# Fitting a helical minibinder to a DUF503 protein

The target, a DUF503 domain-containing protein from an Acidobacteriota bacterium, presents a face of β-strands where hydrophobic side chains lie close to charges and exposed backbone. The chemical problem for a 78-residue helical binder is to cover the greasy surface while accommodating the polar groups around it.

Target sequence: MIVAVALFEIHIPYAQSLKDKRMVVRSLRDRLRSRFDVAANEVALQDFHQRARLAVSFIVDGGASADGMLEKLRSFVESNTDATVVGWMSEKLDFDENAGL

Starting binder: SKEEKKKFAELLKELLEKIDDEEDTKEAVKEAEKKYKEYMKDDEKMKKVIKKAKKEPNKDRRLLYLAAVLALAQKAAE

In silico complex, binder last:
């Protein structure tokens, strides 16, 4: 079992208010959730109207599947918003299910 | 119980949303551990991730580990 997480930041230069930011962030979050069956949540930066951070997390059976999904998620975010991705980091946590537990 | 697992997942989600400018992801990790002990005390996978978060010097990576605990908590609540 692999727990995979990504933390990324977007810059929304055209946002003029927190309302504008929330529309962009909620749209992206909901599309991530529906298209990829992942958890997606805004984290930190709540008071900034031109910046947002999102965390995406999911569980898969193997490292190759985790890497493939992370690549798809990054490509989707980069292609499906007018916002600019300004930072991306990810982590895979491997829990050995084959250890005879 | 399943109700306790759901409550823990909701508390973690709220905790992640309340972290402001990363200034105390260490405090968020402490709070996550406290809630884990109250609601989830026999989950070895969550315990390992919380330990990683406590040892992590980088604040952004502490957030990644907290997001991983949330993923595990949501799965446990299913």
């Amino acid at each position: 079992m692999i727990v995979a997480v990504a933390l990324f930041e977007i810059h929304i230069p055209y946002a003029q208010s927190l309302k504008d930011k929330r529309m962009v962030v909620r749209s992206l979050r909901d599309r991530l959730r529906s298209r990829f069956d992942v958890a997606a949540n805004e984290v930190a930066l709540q008071d900034f109207h031109q910046r947002a951070r999102l965390a995406v997390s999911f569980i898969v059976d193997g490292g190759a599947s985790a890497d493939g999904m992370l690549e798809k998620l990054r490509s989707f975010v980069e292609s499906n918003t007018d916002a600019t991705v300004v930072g991306w980091m990810s982590e895979k946590l491997d829990f050995d299910e084959n250890a005879g537990l | 119980s399943k109700e306790e697992k759901k409550k823990f997942a909701e508390l973690l989600k709220e905790l992640l949303e309340k972290i402001d400018d990363e200034e105390d992801t260490k405090e968020a990790v402490k709070e996550a551990e406290k809630k884990y002990k109250e609601y989830m005390k026999d989950d070895e996978k969550m315990k390992k991730v919380i330990k990683k978060a406590k040892k992590e010097p980088n604040k952004d990576r502490r957030l990644l580990y907290l997001a991983a605990v949330l993923a595990l908590a949501q799965k446990a609540a299913e």

All structures here are models, and the effects on binding are estimates that no experiment has tested. Each design makes one or more swaps in the parent, the best binder up to that point.

## 1. Positions 64 and 71

In the binder's fourth helix, Leu64 rests on target Val5, Ala6, Leu7, Met89 and Ser90, while Ala71 only grazes Val3, Ser57 and Ile59. If we change leucine 64 to tryptophan and alanine 71 to asparagine, is the predicted binder stronger or weaker?

Result: Much weaker, and the parent stays. The model finds no reliable placement for the binder. A bulky indole may crowd the strands, or an amide may fit poorly where a methyl sat; this design cannot separate the two.

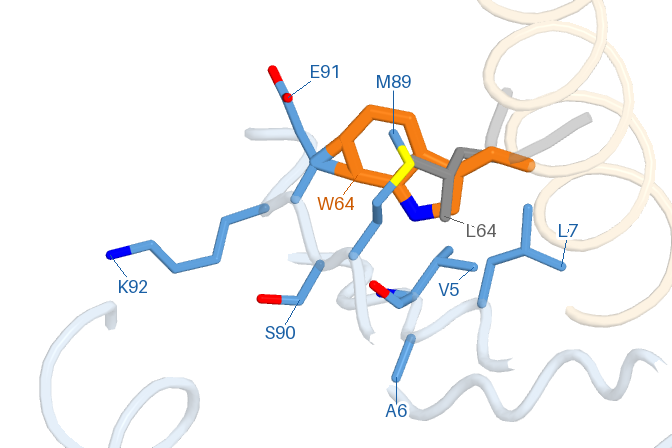
Leucine 64 to tryptophan near target Val5, Leu7 and Met89, with the old side chain gray, the new one orange and target residues blue. Here and below, any dashes link polar atoms that lie close in one sampled model; the text follows the consensus of the predictions, so the two can differ.

## 2. Position 65

Binder Tyr65, also in helix 4, leans on target Leu93. Is predicted binding lost on changing tyrosine 65 to serine?

Result: No, it is preserved, and the parent stays. Ser65 has no lasting contact, but binder Lys52 gains a salt bridge to target Glu91 and Leu63 meets target Val43. Either the ring contributes little or these adjustments compensate.

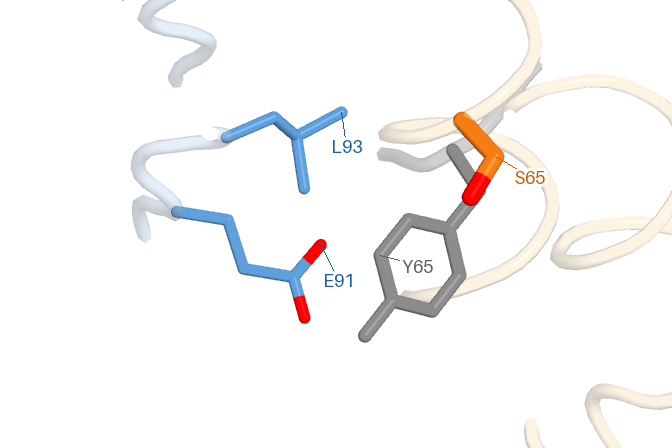
Tyrosine 65 to serine beside target Glu91 and Leu93.

## 3. Position 64

Binder Leu64 covers the patch formed by target Val5, Leu7 and Met89. Is leucine 64 to methionine a predicted gain, loss or wash?

Result: A gain, and this becomes the parent. Met64 covers the patch and reaches target Glu91. Along the helix, binder Leu63 trades target Leu7 for Val43, Ala67 forms a backbone hydrogen bond with Ser57, and Leu70 meets Ala39. A differently shaped hydrophobic side chain probably lets the helix settle better.

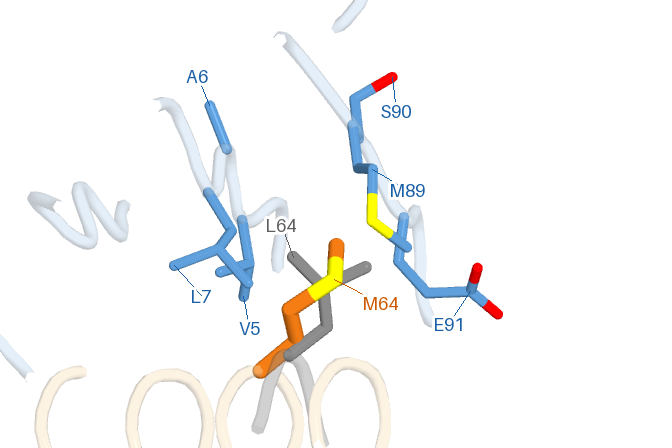
Leucine 64 to methionine among target Val5, Leu7, Met89 and Glu91.

## 4. Position 64

Binder Met64 lies against target Val5, Leu7, Met89, Ser90 and Glu91. Does changing methionine 64 to isoleucine raise predicted binding?

Result: It doesn't; binding is flat, so methionine stays. Ile64 keeps these partners except Ser90. The patch apparently accepts more than one aliphatic shape, including a branched one.

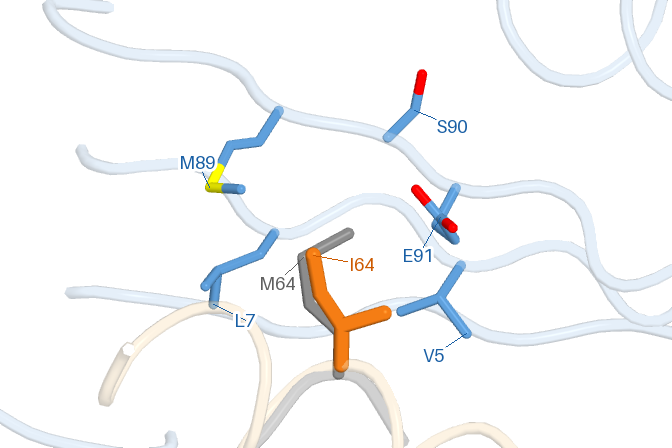
Methionine 64 to isoleucine among target Val5, Leu7 and Met89.

## 5. Position 13

Lys13, in the binder's first helix, sits close to the similarly positive target Arg33. Does changing lysine 13 to serine affect modeled binding?

Result: It seems to: binding improves, and the swap is kept. Ser13 hydrogen-bonds to target Asn41. The likely benefit is twofold, with a repulsion removed and a short polar side chain finding a partner.

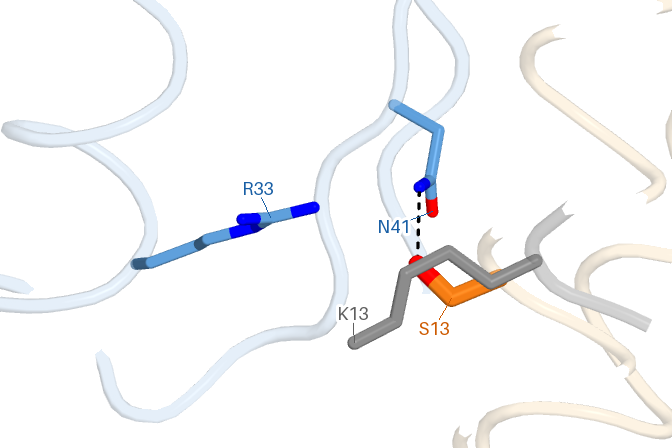
Lysine 13 to serine near target Arg33 and Asn41.

## 6. Position 64

Binder Met64 still spans target Val5, Leu7 and Met89, reaching Ser90 and Glu91. If you tried methionine 64 to glutamate, what would you expect the model to predict?

Result: A steep decline, so the parent stays. Glu64 packs only against Val5 and lies near the negative Glu91. Shielding a carboxylate from water on a hydrophobic surface is costly, and the neighboring acid probably adds to the penalty.

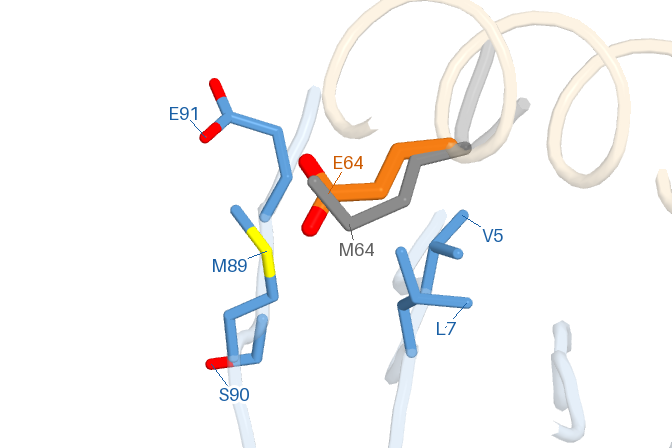
Methionine 64 to glutamate near target Val5, Leu7, Met89 and Glu91.

## 7. Positions 17 and 70

In the current parent, helix 1's Glu17 forms salt bridges with target Arg29 and Arg33, plus hydrogen bonds with Asn41 and Gln46. Binder Leu70 touches target Ala39. Do glutamate 17 to alanine and leucine 70 to phenylalanine give a stronger or weaker predicted binder?

Result: Weaker, and neither is kept. Ala17 retains only the backbone bond to Gln46, Phe70 extends to Asn41, and binder Ser13 loses its bonds to Asn41. The dismantled polar network is a plausible cause, though the new ring may share the blame.

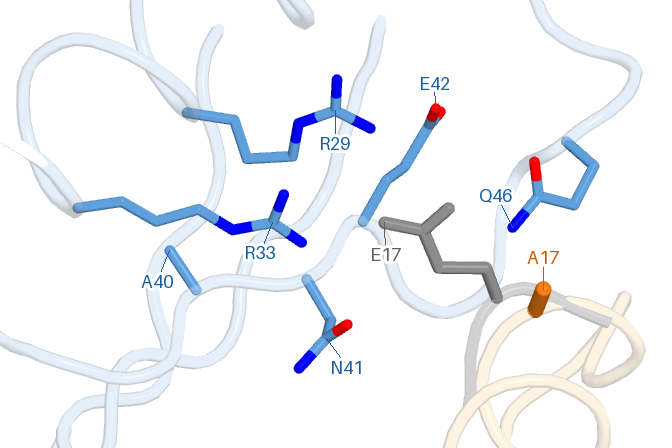
Glutamate 17 to alanine near target Arg29, Arg33, Asn41 and Gln46.

## 8. Positions 20 and 74

Binder Asp20, in the loop after helix 1, hydrogen-bonds to the backbone of target Gln46 but sits near the acidic Asp47. Gln74, in helix 4, just brushes target Ala39. Is predicted binding lost with aspartate 20 to asparagine and glutamine 74 to arginine?

Result: No, it is gained, and both swaps enter the parent. Asn20 keeps the hydrogen bond without the repulsion. Arg74 pairs with target Asp37, bonds to the Val38 backbone and lies on Ala39. Either swap could account for the improvement.

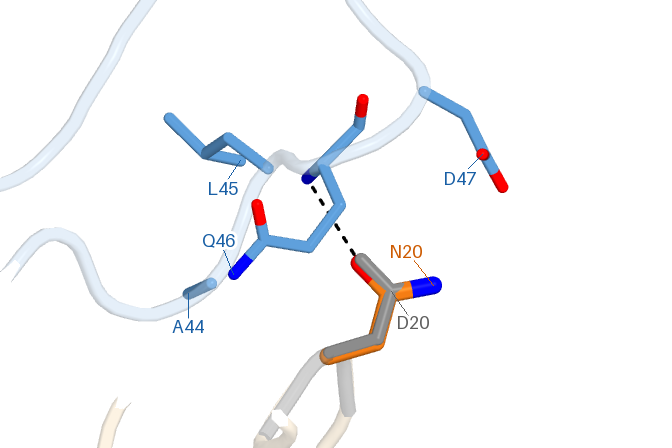
Aspartate 20 to asparagine beside target Gln46 and Asp47.

## 9. Position 16

Binder Leu16, in helix 1, touches target Asn41 and Val43. Is leucine 16 to isoleucine a gain, loss or wash in the model?

Result: A wash, so leucine stays. Ile16 keeps Asn41 but loses Val43, suggesting that this particular contact matters little.

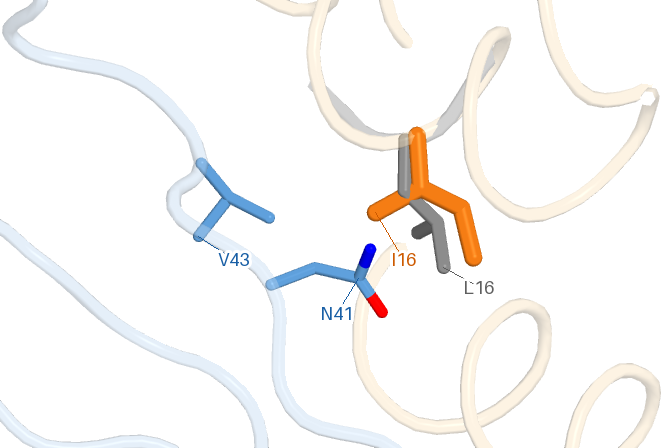
Leucine 16 to isoleucine beside target Asn41 and Val43.

## 10. Positions 20 and 49

Binder Asn20 bonds to the target's Gln46 backbone, and Val49, in helix 3, sits against target Leu93 and Phe95. Do asparagine 20 to serine and valine 49 to proline raise predicted binding?

Result: They don't; they lower it, and the parent stays. Ser20 loses the hydrogen bond, Pro49 keeps only Phe95, and binder Lys45 leaves target Met1 and Phe95. Proline lacks the backbone NH that a helix needs and may distort helix 3, although the serine could also contribute.

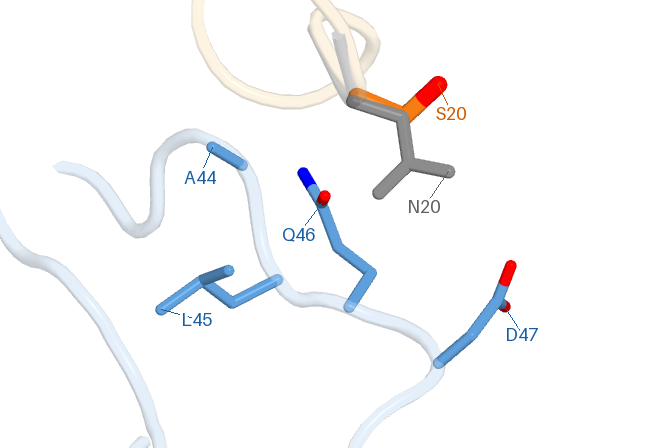
Asparagine 20 to serine near target Ala44, Leu45 and Gln46.

## 11. Positions 60 and 74

In helix 4, binder Asp60 touches target Leu7 and Met89 and pairs with Arg53, while Arg74 pairs with target Asp37. Do aspartate 60 to asparagine and arginine 74 to aspartate affect predicted binding?

Result: They don't appear to, and the parent stays. Asn60 keeps its packing, Asp74 only skims Ala39, and both salt bridges vanish. Neither seems essential, perhaps because water competes for these charges. This hints that Asn20 mattered more than Arg74 in design 8.

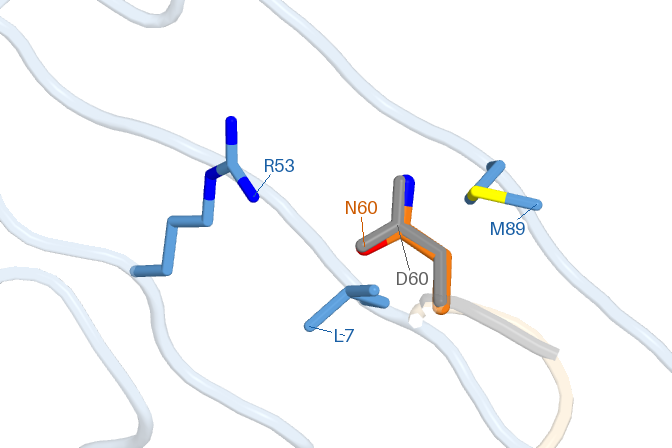
Aspartate 60 to asparagine near target Leu7, Arg53 and Met89.

## 12. Positions 20 and 30

Binder Asn20 holds the target's Gln46 backbone, whereas Lys30, in helix 2, has no persistent target contact. What predicted outcome would you anticipate from asparagine 20 to threonine with lysine 30 to glutamate?

Result: Essentially no change, so neither is kept. Thr20 only grazes Ala44 and Gln46, and Glu30 finds no partner. The hydrogen bond looks dispensable, which points toward proline as the trouble in design 10.

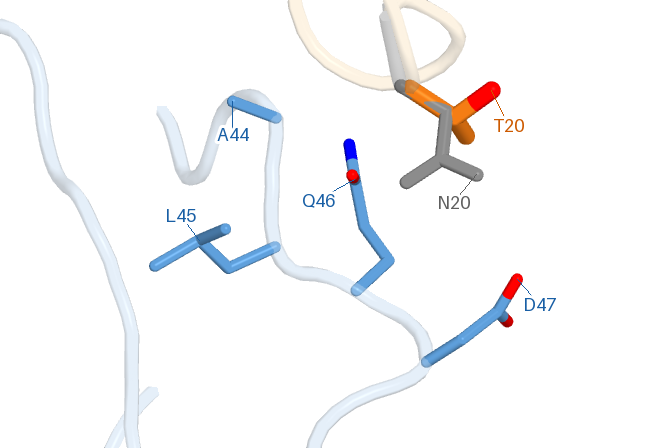
Asparagine 20 to threonine near target Ala44, Gln46 and Asp47.

## 13. Position 46

Binder Met46, in helix 3, does not consistently touch the target. Does methionine 46 to isoleucine make a stronger or weaker binder in the model?

Result: Neither; it is comparable to the parent, which stays. Ile46 also remains off the interface, the likely reason that so little changes.

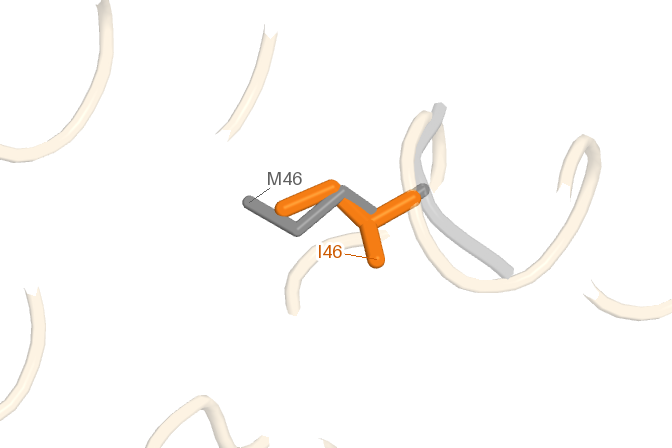
Methionine 46 to isoleucine, with no target residue near enough to draw.

## 14. Position 61

Binder Arg61, in helix 4, forms a salt bridge with target Glu91. Is predicted binding lost with arginine 61 to lysine?

Result: No, it is preserved, and arginine stays. Lys61 keeps the positive charge but makes no stable contact here, so this bridge also seems optional.

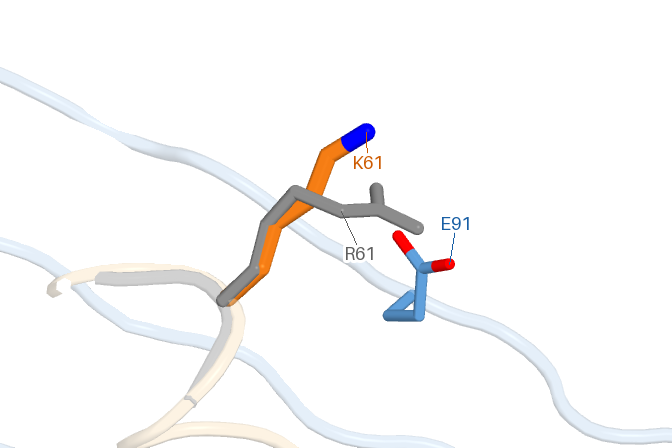
Arginine 61 to lysine near target Glu91.

## 15. Positions 64 and 74

Binder Met64 covers target Val5, Leu7 and Met89, and Arg74 engages Asp37, Val38 and Ala39. Are methionine 64 to phenylalanine and arginine 74 to threonine together a predicted gain, loss or wash?

Result: A loss, and the parent stays. Phe64 touches the same residues as methionine, while Thr74 disengages. Since design 11 tolerates losing Arg74, suspicion falls on the rigid ring, though its contacts show no defect and the swap is not isolated.

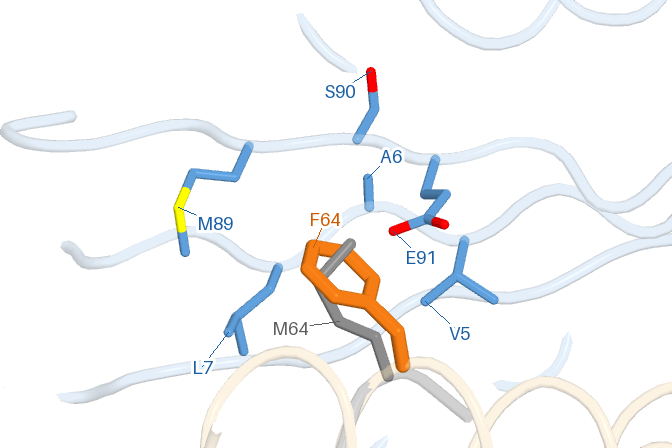
Methionine 64 to phenylalanine among target Val5, Leu7 and Met89.

## 16. Position 71

Binder Ala71 now nestles against target Ser57 and Phe58. Does alanine 71 to asparagine alone raise predicted binding?

Result: It doesn't; it lowers it, so alanine stays. Asn71 touches Ala39 and Ser57 but loses Phe58. Binder Ala67 leaves target Val5, and Glu17 loses its bridge to Arg33. The larger polar group probably nudges the binder out of place, and may explain part of the drop in design 1.

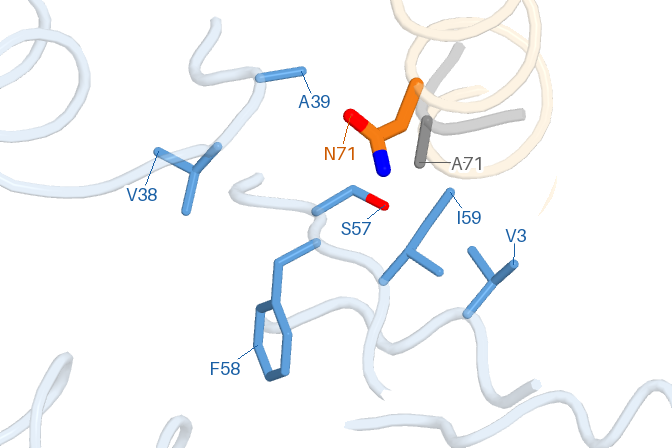
Alanine 71 to asparagine near target Ala39, Ser57 and Phe58.

## 17. Positions 2, 61 and 63

Binder Lys2, in helix 1, has no regular target partner, Arg61 pairs with target Glu91, and Leu63 touches target Val43. Do lysine 2 to leucine, arginine 61 to lysine and leucine 63 to isoleucine affect modeled binding?

Result: They seem to: binding improves, and all are kept. Leu2 stays off the target, Lys61 pairs with Glu91 this time, and Ile63 touches Val43. These unchanged partners do not explain the gain. Lys61 alone is neutral in design 14, so the other swaps or the combination may be responsible.

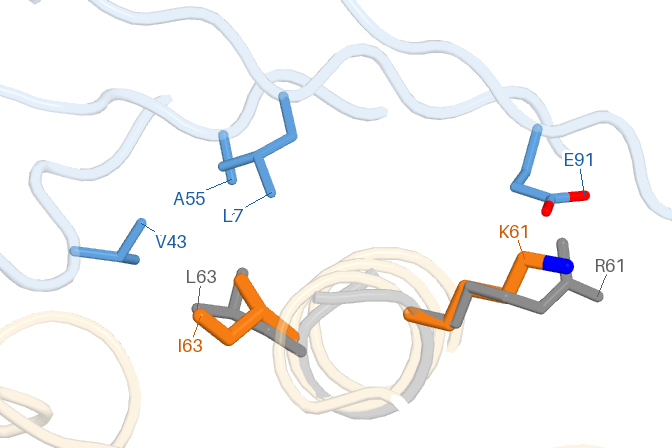
Leucine 63 to isoleucine and arginine 61 to lysine near target Leu7, Val43, Ala55 and Glu91.

## What the target wants

Design 17 is the best overall, with a confidently modeled interface and far better predicted binding than the start. It carries Leu2, Ser13, Asn20, Lys61, Ile63, Met64 and Arg74.

Final binder: SLEEKKKFAELLSELLEKINDEEDTKEAVKEAEKKYKEYMKDDEKMKKVIKKAKKEPNKDKRIMYLAAVLALARKAAE

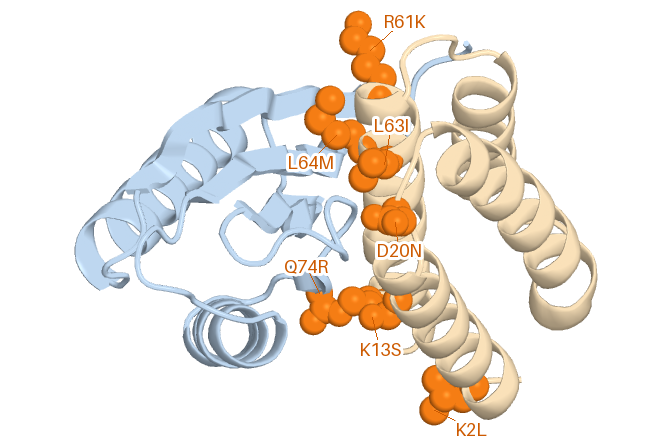
The final complex, with the target pale blue, the binder pale orange and side chains that differ from the start as orange spheres.

The predictions favor helix 4 lying closely along the target's strands. Binder position 64 needs an aliphatic side chain, methionine or isoleucine, over target Val5, Leu7 and Met89, and position 71 does better with alanine than asparagine beside Ser57 and Phe58. Binder Ile63 on target Val43, and Val49 on Leu93 and Phe95, extend the hydrophobic cover.

At the polar edge, the models favor serine at binder position 13 for target Asn41. With less certainty, they favor glutamate at 17 for Arg29 and Arg33, and an uncharged residue at 20 near Asp47. Salt bridges from binder positions 60, 61 and 74 appear optional.

Above all, the predictions argue against an acid at binder position 64. They also discourage lysine at 13 and a larger polar group at 71 and, on evidence from paired swaps only, aromatic rings at 64 and proline at 49.